# Mutating a minibinder against an SsgA family regulator

The target was an SsgA family sporulation/cell division regulator from Streptomycetaceae.

Target sequence: MPVPLEVVGSDLTVLVPGFLWYDVGEPYAVHLDIYTGHSEPITWFFARDLLRTGLREPAGHGDVTIRTDSRERPGHVLITLTGEHSTALMRAQASDIEYFLRQTDDLVLPGTEHEHLDLDTVVGQLLGRPAP

Starting binder: MSLRRRLRNLINLLSGYFTDEYDKDFFFYAIIKALQEVKEILEENPSEETKEKIREFLEDYERFVKENIEDKLDEEEKEVFKAFLKAVRKLLQ

Here is the predicted structure of the unmutated complex.
């Protein structure tokens, strides 16, 4: 899903193409591709519930944080992306994030993610448990 | 995508543990995803430079868990995390 992103903190309005996508094989996670003018996008991979929580309250402890922009731009969210050499502050419409999450919820309902995985088998293998 | 970005994304995934809707299955998923990604990275490039980057990641990952999550883990989750650390260290030998 295309998600236009506004770069915050510049005197000029700068829009960067973003693309959110979801794979039912990775039911807990989402991908955000950021197109900066190079041949390949930068892909951010993080928890789906981070997006959902960020619509209500500040969320994230890593390179990706999300919070509401209710004071300056109601109906928008602020996304902080920390790269190797810089940190970017991006603004997105909350309605775009909400629409994306509704689409993913139609594919994999929150709370049912485990049904799309075989975690018991893989965890057992990691712990050295014999196969049934 | 850069090796750094791939490894940092695993910590970004794990940070979802602090949300209201995720639980024990989420933690197991994040750990398994991290193990799988490390295996794929080493399969693509088993150089000592790559292994050193993974060691740095593992230190950061363990620190993140200890500082933010460890007091919330049950005994099985702790066991899985210890097994994960052991498995990655074995791959780096």
């Amino acid at each position: 899903m295309p998600v236009p992103l506004e770069v915050v903190g510049s005197d000029l309005t700068v829009l960067v193409p973003g693309f959110l996508w979801y794979d039912v094989g990775e039911p807990y996670a989402v991908h955000l591709d950021i197109y900066t003018g190079h041949s390949e996008p930068i892909t951010w991979f993080f928890a789906r519930d981070l997006l959902r929580t960020g619509l209500r309250e500040p969320a994230g402890h890593g390179d990706v944080t999300i919070r509401t922009d209710s004071r300056e731009r109601p109906g928008h969210v602020l996304i902080t992306l920390t790269g190797e050499h810089s940190t970017a502050l991006m603004r997105a419409q909350a309605s775009d994030i909400e629409y994306f999450l509704r689409q993913t919820d139609d594919l994999v309902l929150p709370g049912t993610e485990h049904e799309h995985l075989d975690l018991d088998t893989v965890v057992g293998q990691l712990l050295g448990r014999p196969a049934p | 995508m850069s090796l750094r970005r791939r490894l940092r994304n695993l910590i970004n995934l794990l940070s979802g543990y602090f949300t209201d809707e995720y639980d024990k299955d989420f933690f197991f998923y994040a750990i398994i995803k991290a193990l799988q990604e490390v295996k794929e990275i080493l399969e693509e490039n088993p150089s000592e430079e790559t292994k050193e980057k993974i060691r740095e990641f593992l230190e950061d990952y363990e620190r993140f868990v200890k500082e933010n999550i460890e007091d919330k883990l049950d005994e099985e989750e702790k066991e899985v995390f210890k097994a994960f650390l052991k498995a990655v260290r074995k791959l780096l030998q």

Every structure and outcome here came from computation, with nothing measured at the bench.

## F18P, Y22K, I32L and L35F

The binder's Phe18 rested on target His61, Ile32 met target Val122, Leu35 grazed target Leu126, and Tyr22 had no steady partner. When introduced into this binder, the mutations had little effect on predicted binding, so the starting design stayed.

Leu32 kept the Val122 contact and Phe35 settled against Leu126, but Pro18 left His61 and binder Thr19 lost target Asp49. Gains and losses may have cancelled.

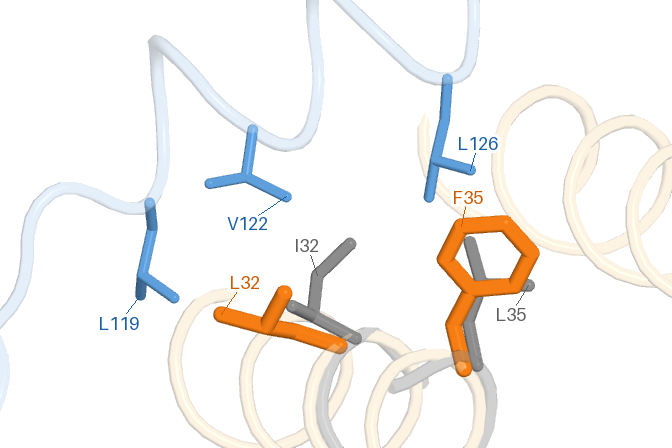
I32L and L35F beside target Leu119, Val122 and Leu126, with old side chains gray, new ones orange and target residues blue. These views use one predicted model apiece and draw its polar contacts as dashes; the text follows the consensus of the predictions, so the two can differ.

## S15T and E79D

Binder Ser15 lay against target His61, and Glu79 against target Leu127. Following these mutations, the target was predicted to be bound about as well as before, and neither was kept.

Thr15 still met His61, while the shorter Asp79 only brushed Leu127. Both swaps largely preserved the original chemistry, which probably made them tolerable.

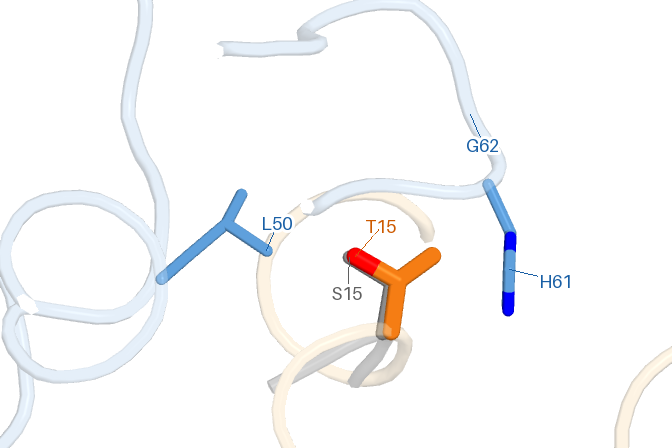
S15T near target Leu50, His61 and Gly62.

## R5V, N12V, D25L and A83I

On the binder's first helix, Arg5 touched target Trp44 and formed a salt bridge with target Asp63, whose backbone hydrogen-bonded to Asn12. Further along, Asp25 met target His114 and Leu119, and Ala83 met target Leu126. When the mutations were applied, modelled contact with the target weakened sharply.

Val12 and Ile83 reached more target residues, but both polar links to Asp63 vanished, as did binder Asn9's hydrogen bond to the backbone of target Phe45. Extra hydrophobic contact apparently could not replace them.

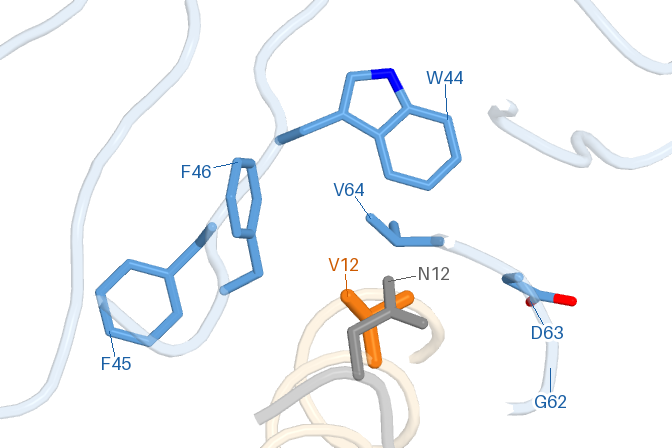
N12V among target Trp44, Phe46, Asp63 and Val64.

## R4E and R8I

Binder Arg4 leaned on target Glu84, and Arg8 formed a salt bridge with target Asp63. The binder with R4E and R8I was a weaker predicted hit than the best design so far.

Glu4 put a negative charge beside Glu84, and Ile8 hardly reached Asp63. This acidic patch probably preferred positive neighbours.

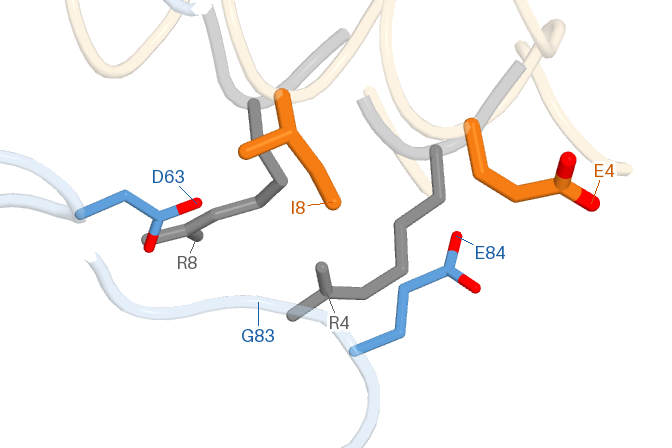
R4E and R8I with target Asp63, Gly83 and Glu84.

## L13Y, K33A, F64K and E79H

Binder Leu13 and Lys33 both pressed on target Phe45, with Lys33 also pairing with target Glu26. Phe64 touched target His61, and Glu79 target Leu127. With this mutant, predicted binding got much worse.

No reliable bound arrangement emerged, so there were no new contacts to read. Disturbing two partners of Phe45 at once was one plausible cause.

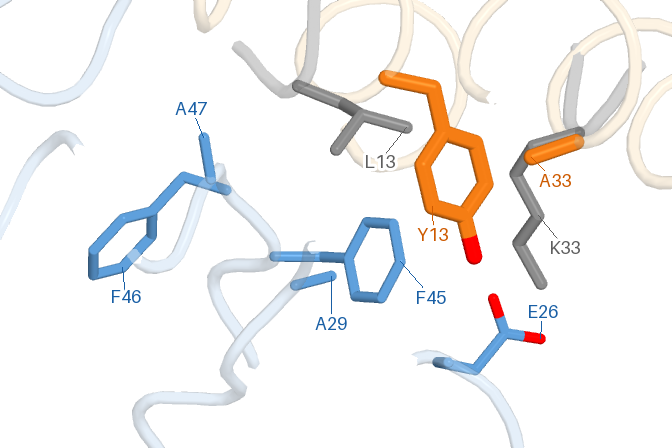
L13Y and K33A laid onto the earlier design's pose, near target Glu26 and Phe45.

## Y22W and F64M

The binder's loop residue Tyr22 had no lasting target contact, while Phe64 touched target His61. After these mutations, the binder was expected to bind as before, and the starting design remained the best so far.

Neither new residue held onto the target, and binder Thr19 again lost target Asp49. Both that hydrogen bond and the Phe64 contact seemed dispensable.

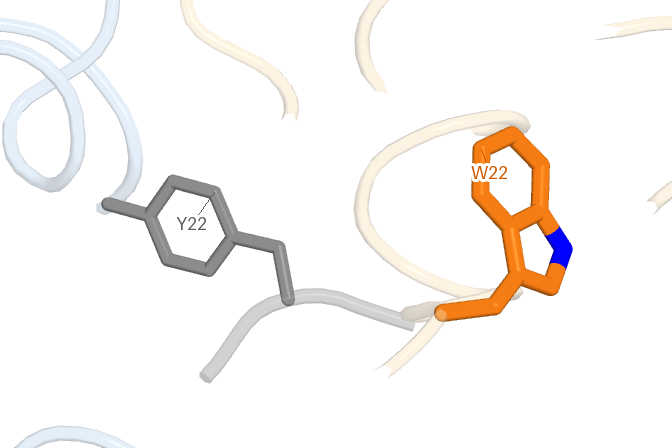
Y22W, with the old binder laid onto the new pose and no target residue close enough to draw.

## M1Y and F26R

Binder Met1 touched target Thr43, and Phe26, in the second helix, sat against target Tyr28 and Ala47. Introducing these mutations impaired predicted binding.

Tyr1 kept the Thr43 contact. Arg26 gained salt bridges to target Asp49 and Glu113 but left Ala47. Exposed salt bridges compete with water, and these may have been worth less than the ring's fit.

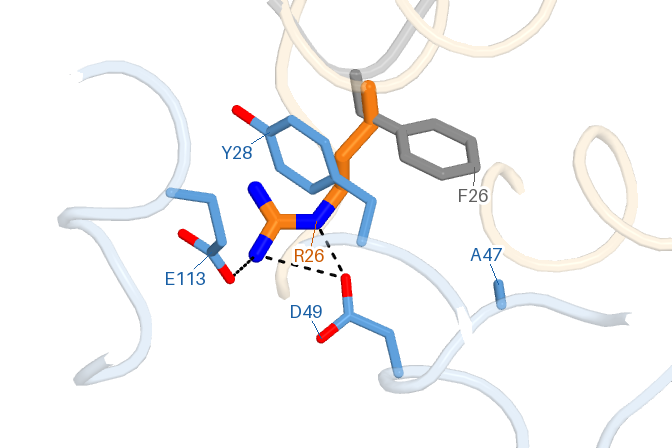
F26R with target Tyr28, Ala47, Asp49 and Glu113.

## R5Q, T19V, D25E and N45D

Binder Arg5 contacted target Trp44 and Asp63, Thr19 hydrogen-bonded to target Asp49, and Asp25 met target His114 and Leu119. Asn45 had no steady target partner. Following these mutations, the target was predicted to be bound better, and all four were carried forward.

Gln5 traded the Asp63 salt bridge for contact with target Ile42 and a hydrogen bond to the backbone of target Thr43. Val19 nestled against target Asp49, Leu50 and Thr53, Glu25 kept His114, and Asp45 stayed clear. Valine's hydrophobic reach to Leu50 may have helped, though no mutation was tested alone.

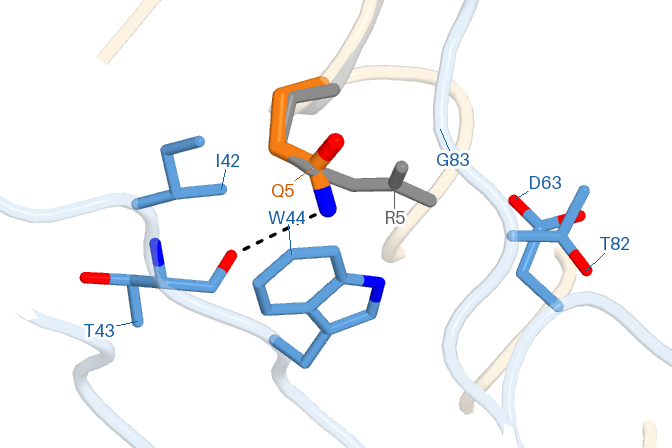
R5Q near target Ile42, Thr43, Trp44 and Asp63.

## N12R and E79Y

Binder Asn12 hydrogen-bonded to the backbone of target Asp63, and Glu79 touched target Leu127. When the pair was applied, modelled contact became far weaker than in the best design so far.

Tyr79 kept Leu127, and Arg12 gained a salt bridge to Asp63 and a hydrogen bond to the backbone of target Thr82. Yet, like Val12 earlier, it lacked asparagine's bond to the Asp63 backbone, suggesting that this particular link mattered.

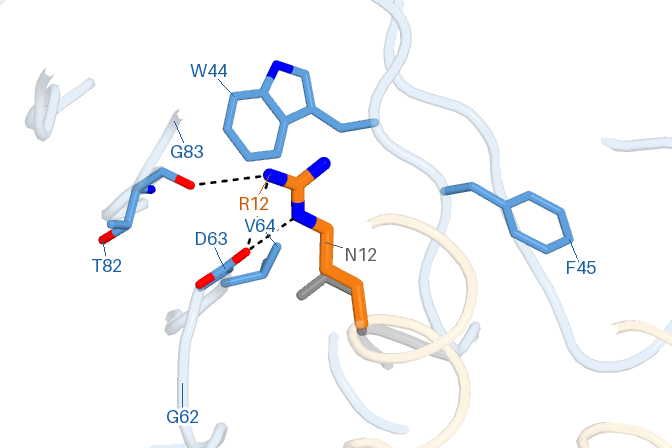
N12R among target Trp44, Asp63, Val64 and Thr82.

## N9R and E25D

Binder Asn9 hydrogen-bonded to the backbone of target Thr43 and Phe45, while Glu25 touched target His114. This mutant was a much weaker predicted hit.

Arg9 still touched Phe45 but made neither bond, and binder Gln5 lost its bond to Thr43 too. Asp25 merely restored the starting residue, so N9R was the likelier cause. A compact amide can both donate and accept hydrogen bonds along a strand, which arginine cannot mimic.

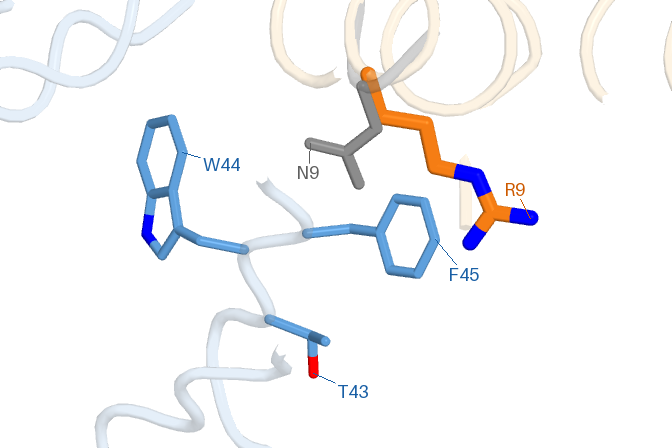
N9R beside target Thr43, Trp44 and Phe45.

## F18A, D20N, Y29H and I31M

Binder Tyr29 hydrogen-bonded to target Glu26 and lay against target Tyr28, Leu117 and Leu119. Phe18 met target His61, Asp20 sat by target Asp49, and Ile31 grazed target Leu126. Here, predicted binding got worse.

His29 kept the hydrogen bond but missed Leu119. Ala18 still touched His61, Asn20 hardly met Asp49, and Met31 lost Leu126. Thinner hydrophobic contact may have outweighed any relief from removing the like charge at position 20.

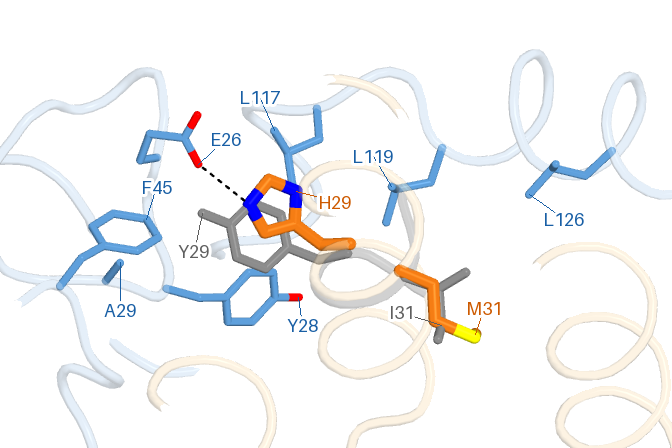
Y29H and I31M with target Glu26, Tyr28, Leu117, Leu119 and Leu126.

## G16Y and Y29R

Binder Gly16 just brushed target Ala47, and Tyr29 spanned target Glu26, Tyr28, Leu117 and Leu119. After these mutations, the binder was expected to bind far more loosely.

Tyr16 reached target Ala47, Asp49, Leu50 and Thr53, while binder Val19 lost Asp49 and Leu50, perhaps crowded out. Arg29 lost Glu26 and Leu119. Either change could have done the damage.

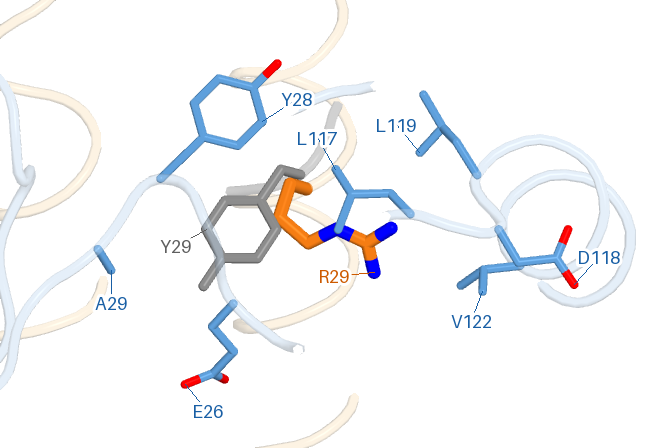
Y29R near target Glu26, Tyr28, Leu117 and Leu119.

## L13K, F18Y, F26K and Y29R

Binder Leu13 touched target Phe45, Phe18 touched target His61, and Phe26 and Tyr29 shared target Tyr28. Introduced together, these mutations severely impaired predicted binding.

The complex had no dependable pose. Placing three positive charges on largely hydrophobic contacts probably undermined the interface.

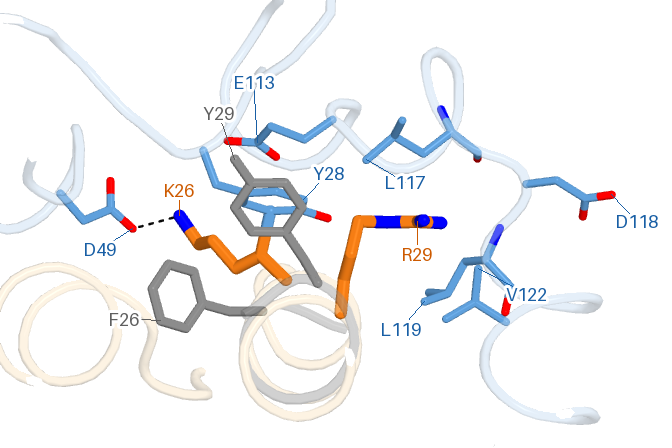
Y29R and F26K near target Tyr28, Asp49, Glu113 and Leu117.

## F18E, E76A, F84Y and A87L

Binder Phe18 rested on target His61. In the fourth helix, Glu76 paired with target Arg129, while Phe84 and Ala87 skimmed target Leu126. Following these mutations, the target was predicted to be bound less well.

Glu18 hydrogen-bonded to His61, Leu87 pressed on Leu126, and Tyr84 still only skimmed it. Losing the Arg129 salt bridge may have outweighed those gains.

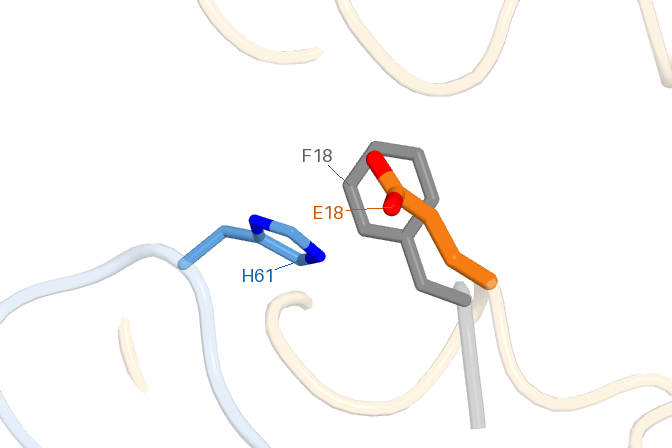
F18E beside target His61.

## Q5R and F18I

Binder Gln5 contacted target Ile42, Thr43 and Trp44, and Phe18 met target His61. When these mutations were applied, modelled contact persisted at about the same strength, and neither was kept.

Arg5 recovered its salt bridge to target Asp63, and Ile18 stayed on His61. Position 5 seemed to accept either residue, hinting that R5Q had not driven the earlier gain.

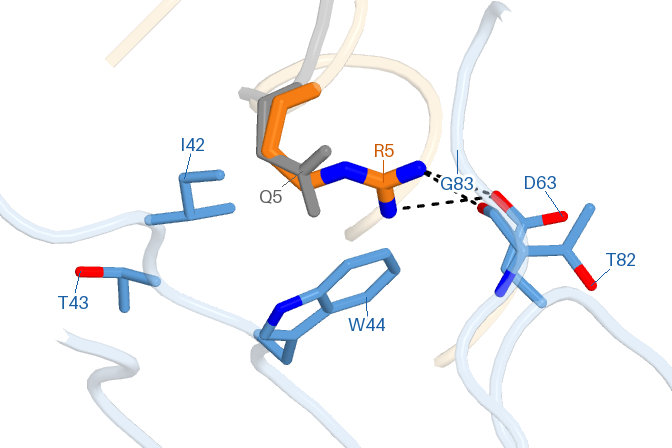
Q5R near target Ile42, Thr43, Trp44, Asp63 and Thr82.

## R4Q and I32V

Binder Arg4 lay against target Glu84, and Ile32 against target Val122. The binder with R4Q and I32V was a weaker predicted hit than the best design so far.

Both contacts survived, and Val32 added target Leu119, so the contacts did not explain the drop. As with R4E, losing a positive charge near Glu84 may have contributed.

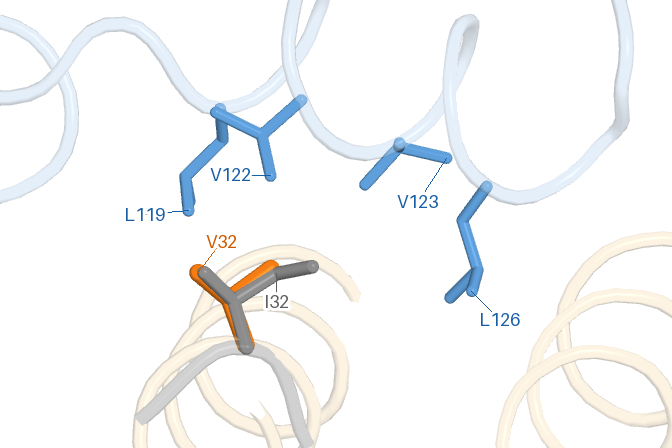
I32V among target Leu119, Val122, Val123 and Leu126.

## F18L and L35K

Binder Phe18 rested on target His61, and Leu35 only grazed target Leu126. With this pair, predicted binding got better, and both mutations were kept.

Leu18 held His61, while Lys35 made fuller contact with Leu126, perhaps through its long hydrocarbon stem. Phe35 had also reached Leu126 in a mutant with no net gain, so that contact alone did not explain the result.

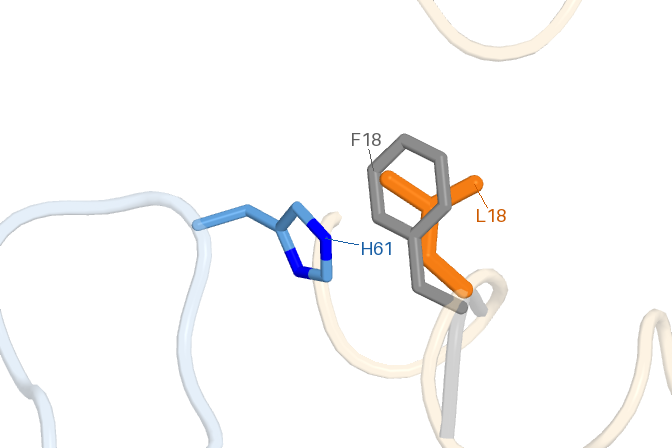
F18L beside target His61.

## What this target wants

The best design overall carried R5Q, F18L, T19V, D25E, L35K and N45D, and was predicted to bind far better than the starting binder, with a confidently modelled interface.

Final binder: MSLRQRLRNLINLLSGYLVDEYDKEFFFYAIIKAKQEVKEILEEDPSEETKEKIREFLEDYERFVKENIEDKLDEEEKEVFKAFLKAVRKLLQ

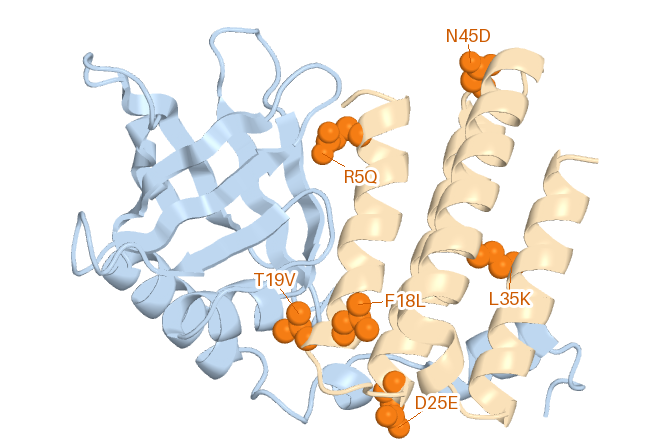
The final complex, with the target pale blue, the binder pale orange and side chains that differ from the start as orange spheres.

Every mutant combined several mutations, so lessons about single positions remain inferences. On the binder's first helix, the predictions favored small amides, Asn9 and Asn12, bonded to the backbone of target Thr43, Phe45 and Asp63. They also favored positive Arg4 and Arg8 by target Glu84 and Asp63, Leu13 on target Phe45, and Val19 against target Leu50.

On the second helix, they favored aromatic Phe26 and Tyr29 around target Tyr28, Lys33 paired with target Glu26, and isoleucine or leucine at 32 against target Val122. Binder positions 5, 15, 18 and 22 allowed more variety.

The predictions argued against replacing either asparagine, removing the positive charges at 4 and 8, adding bulk at Gly16, or putting charges at 13, 26 and 29, even where a substitution brought new contacts.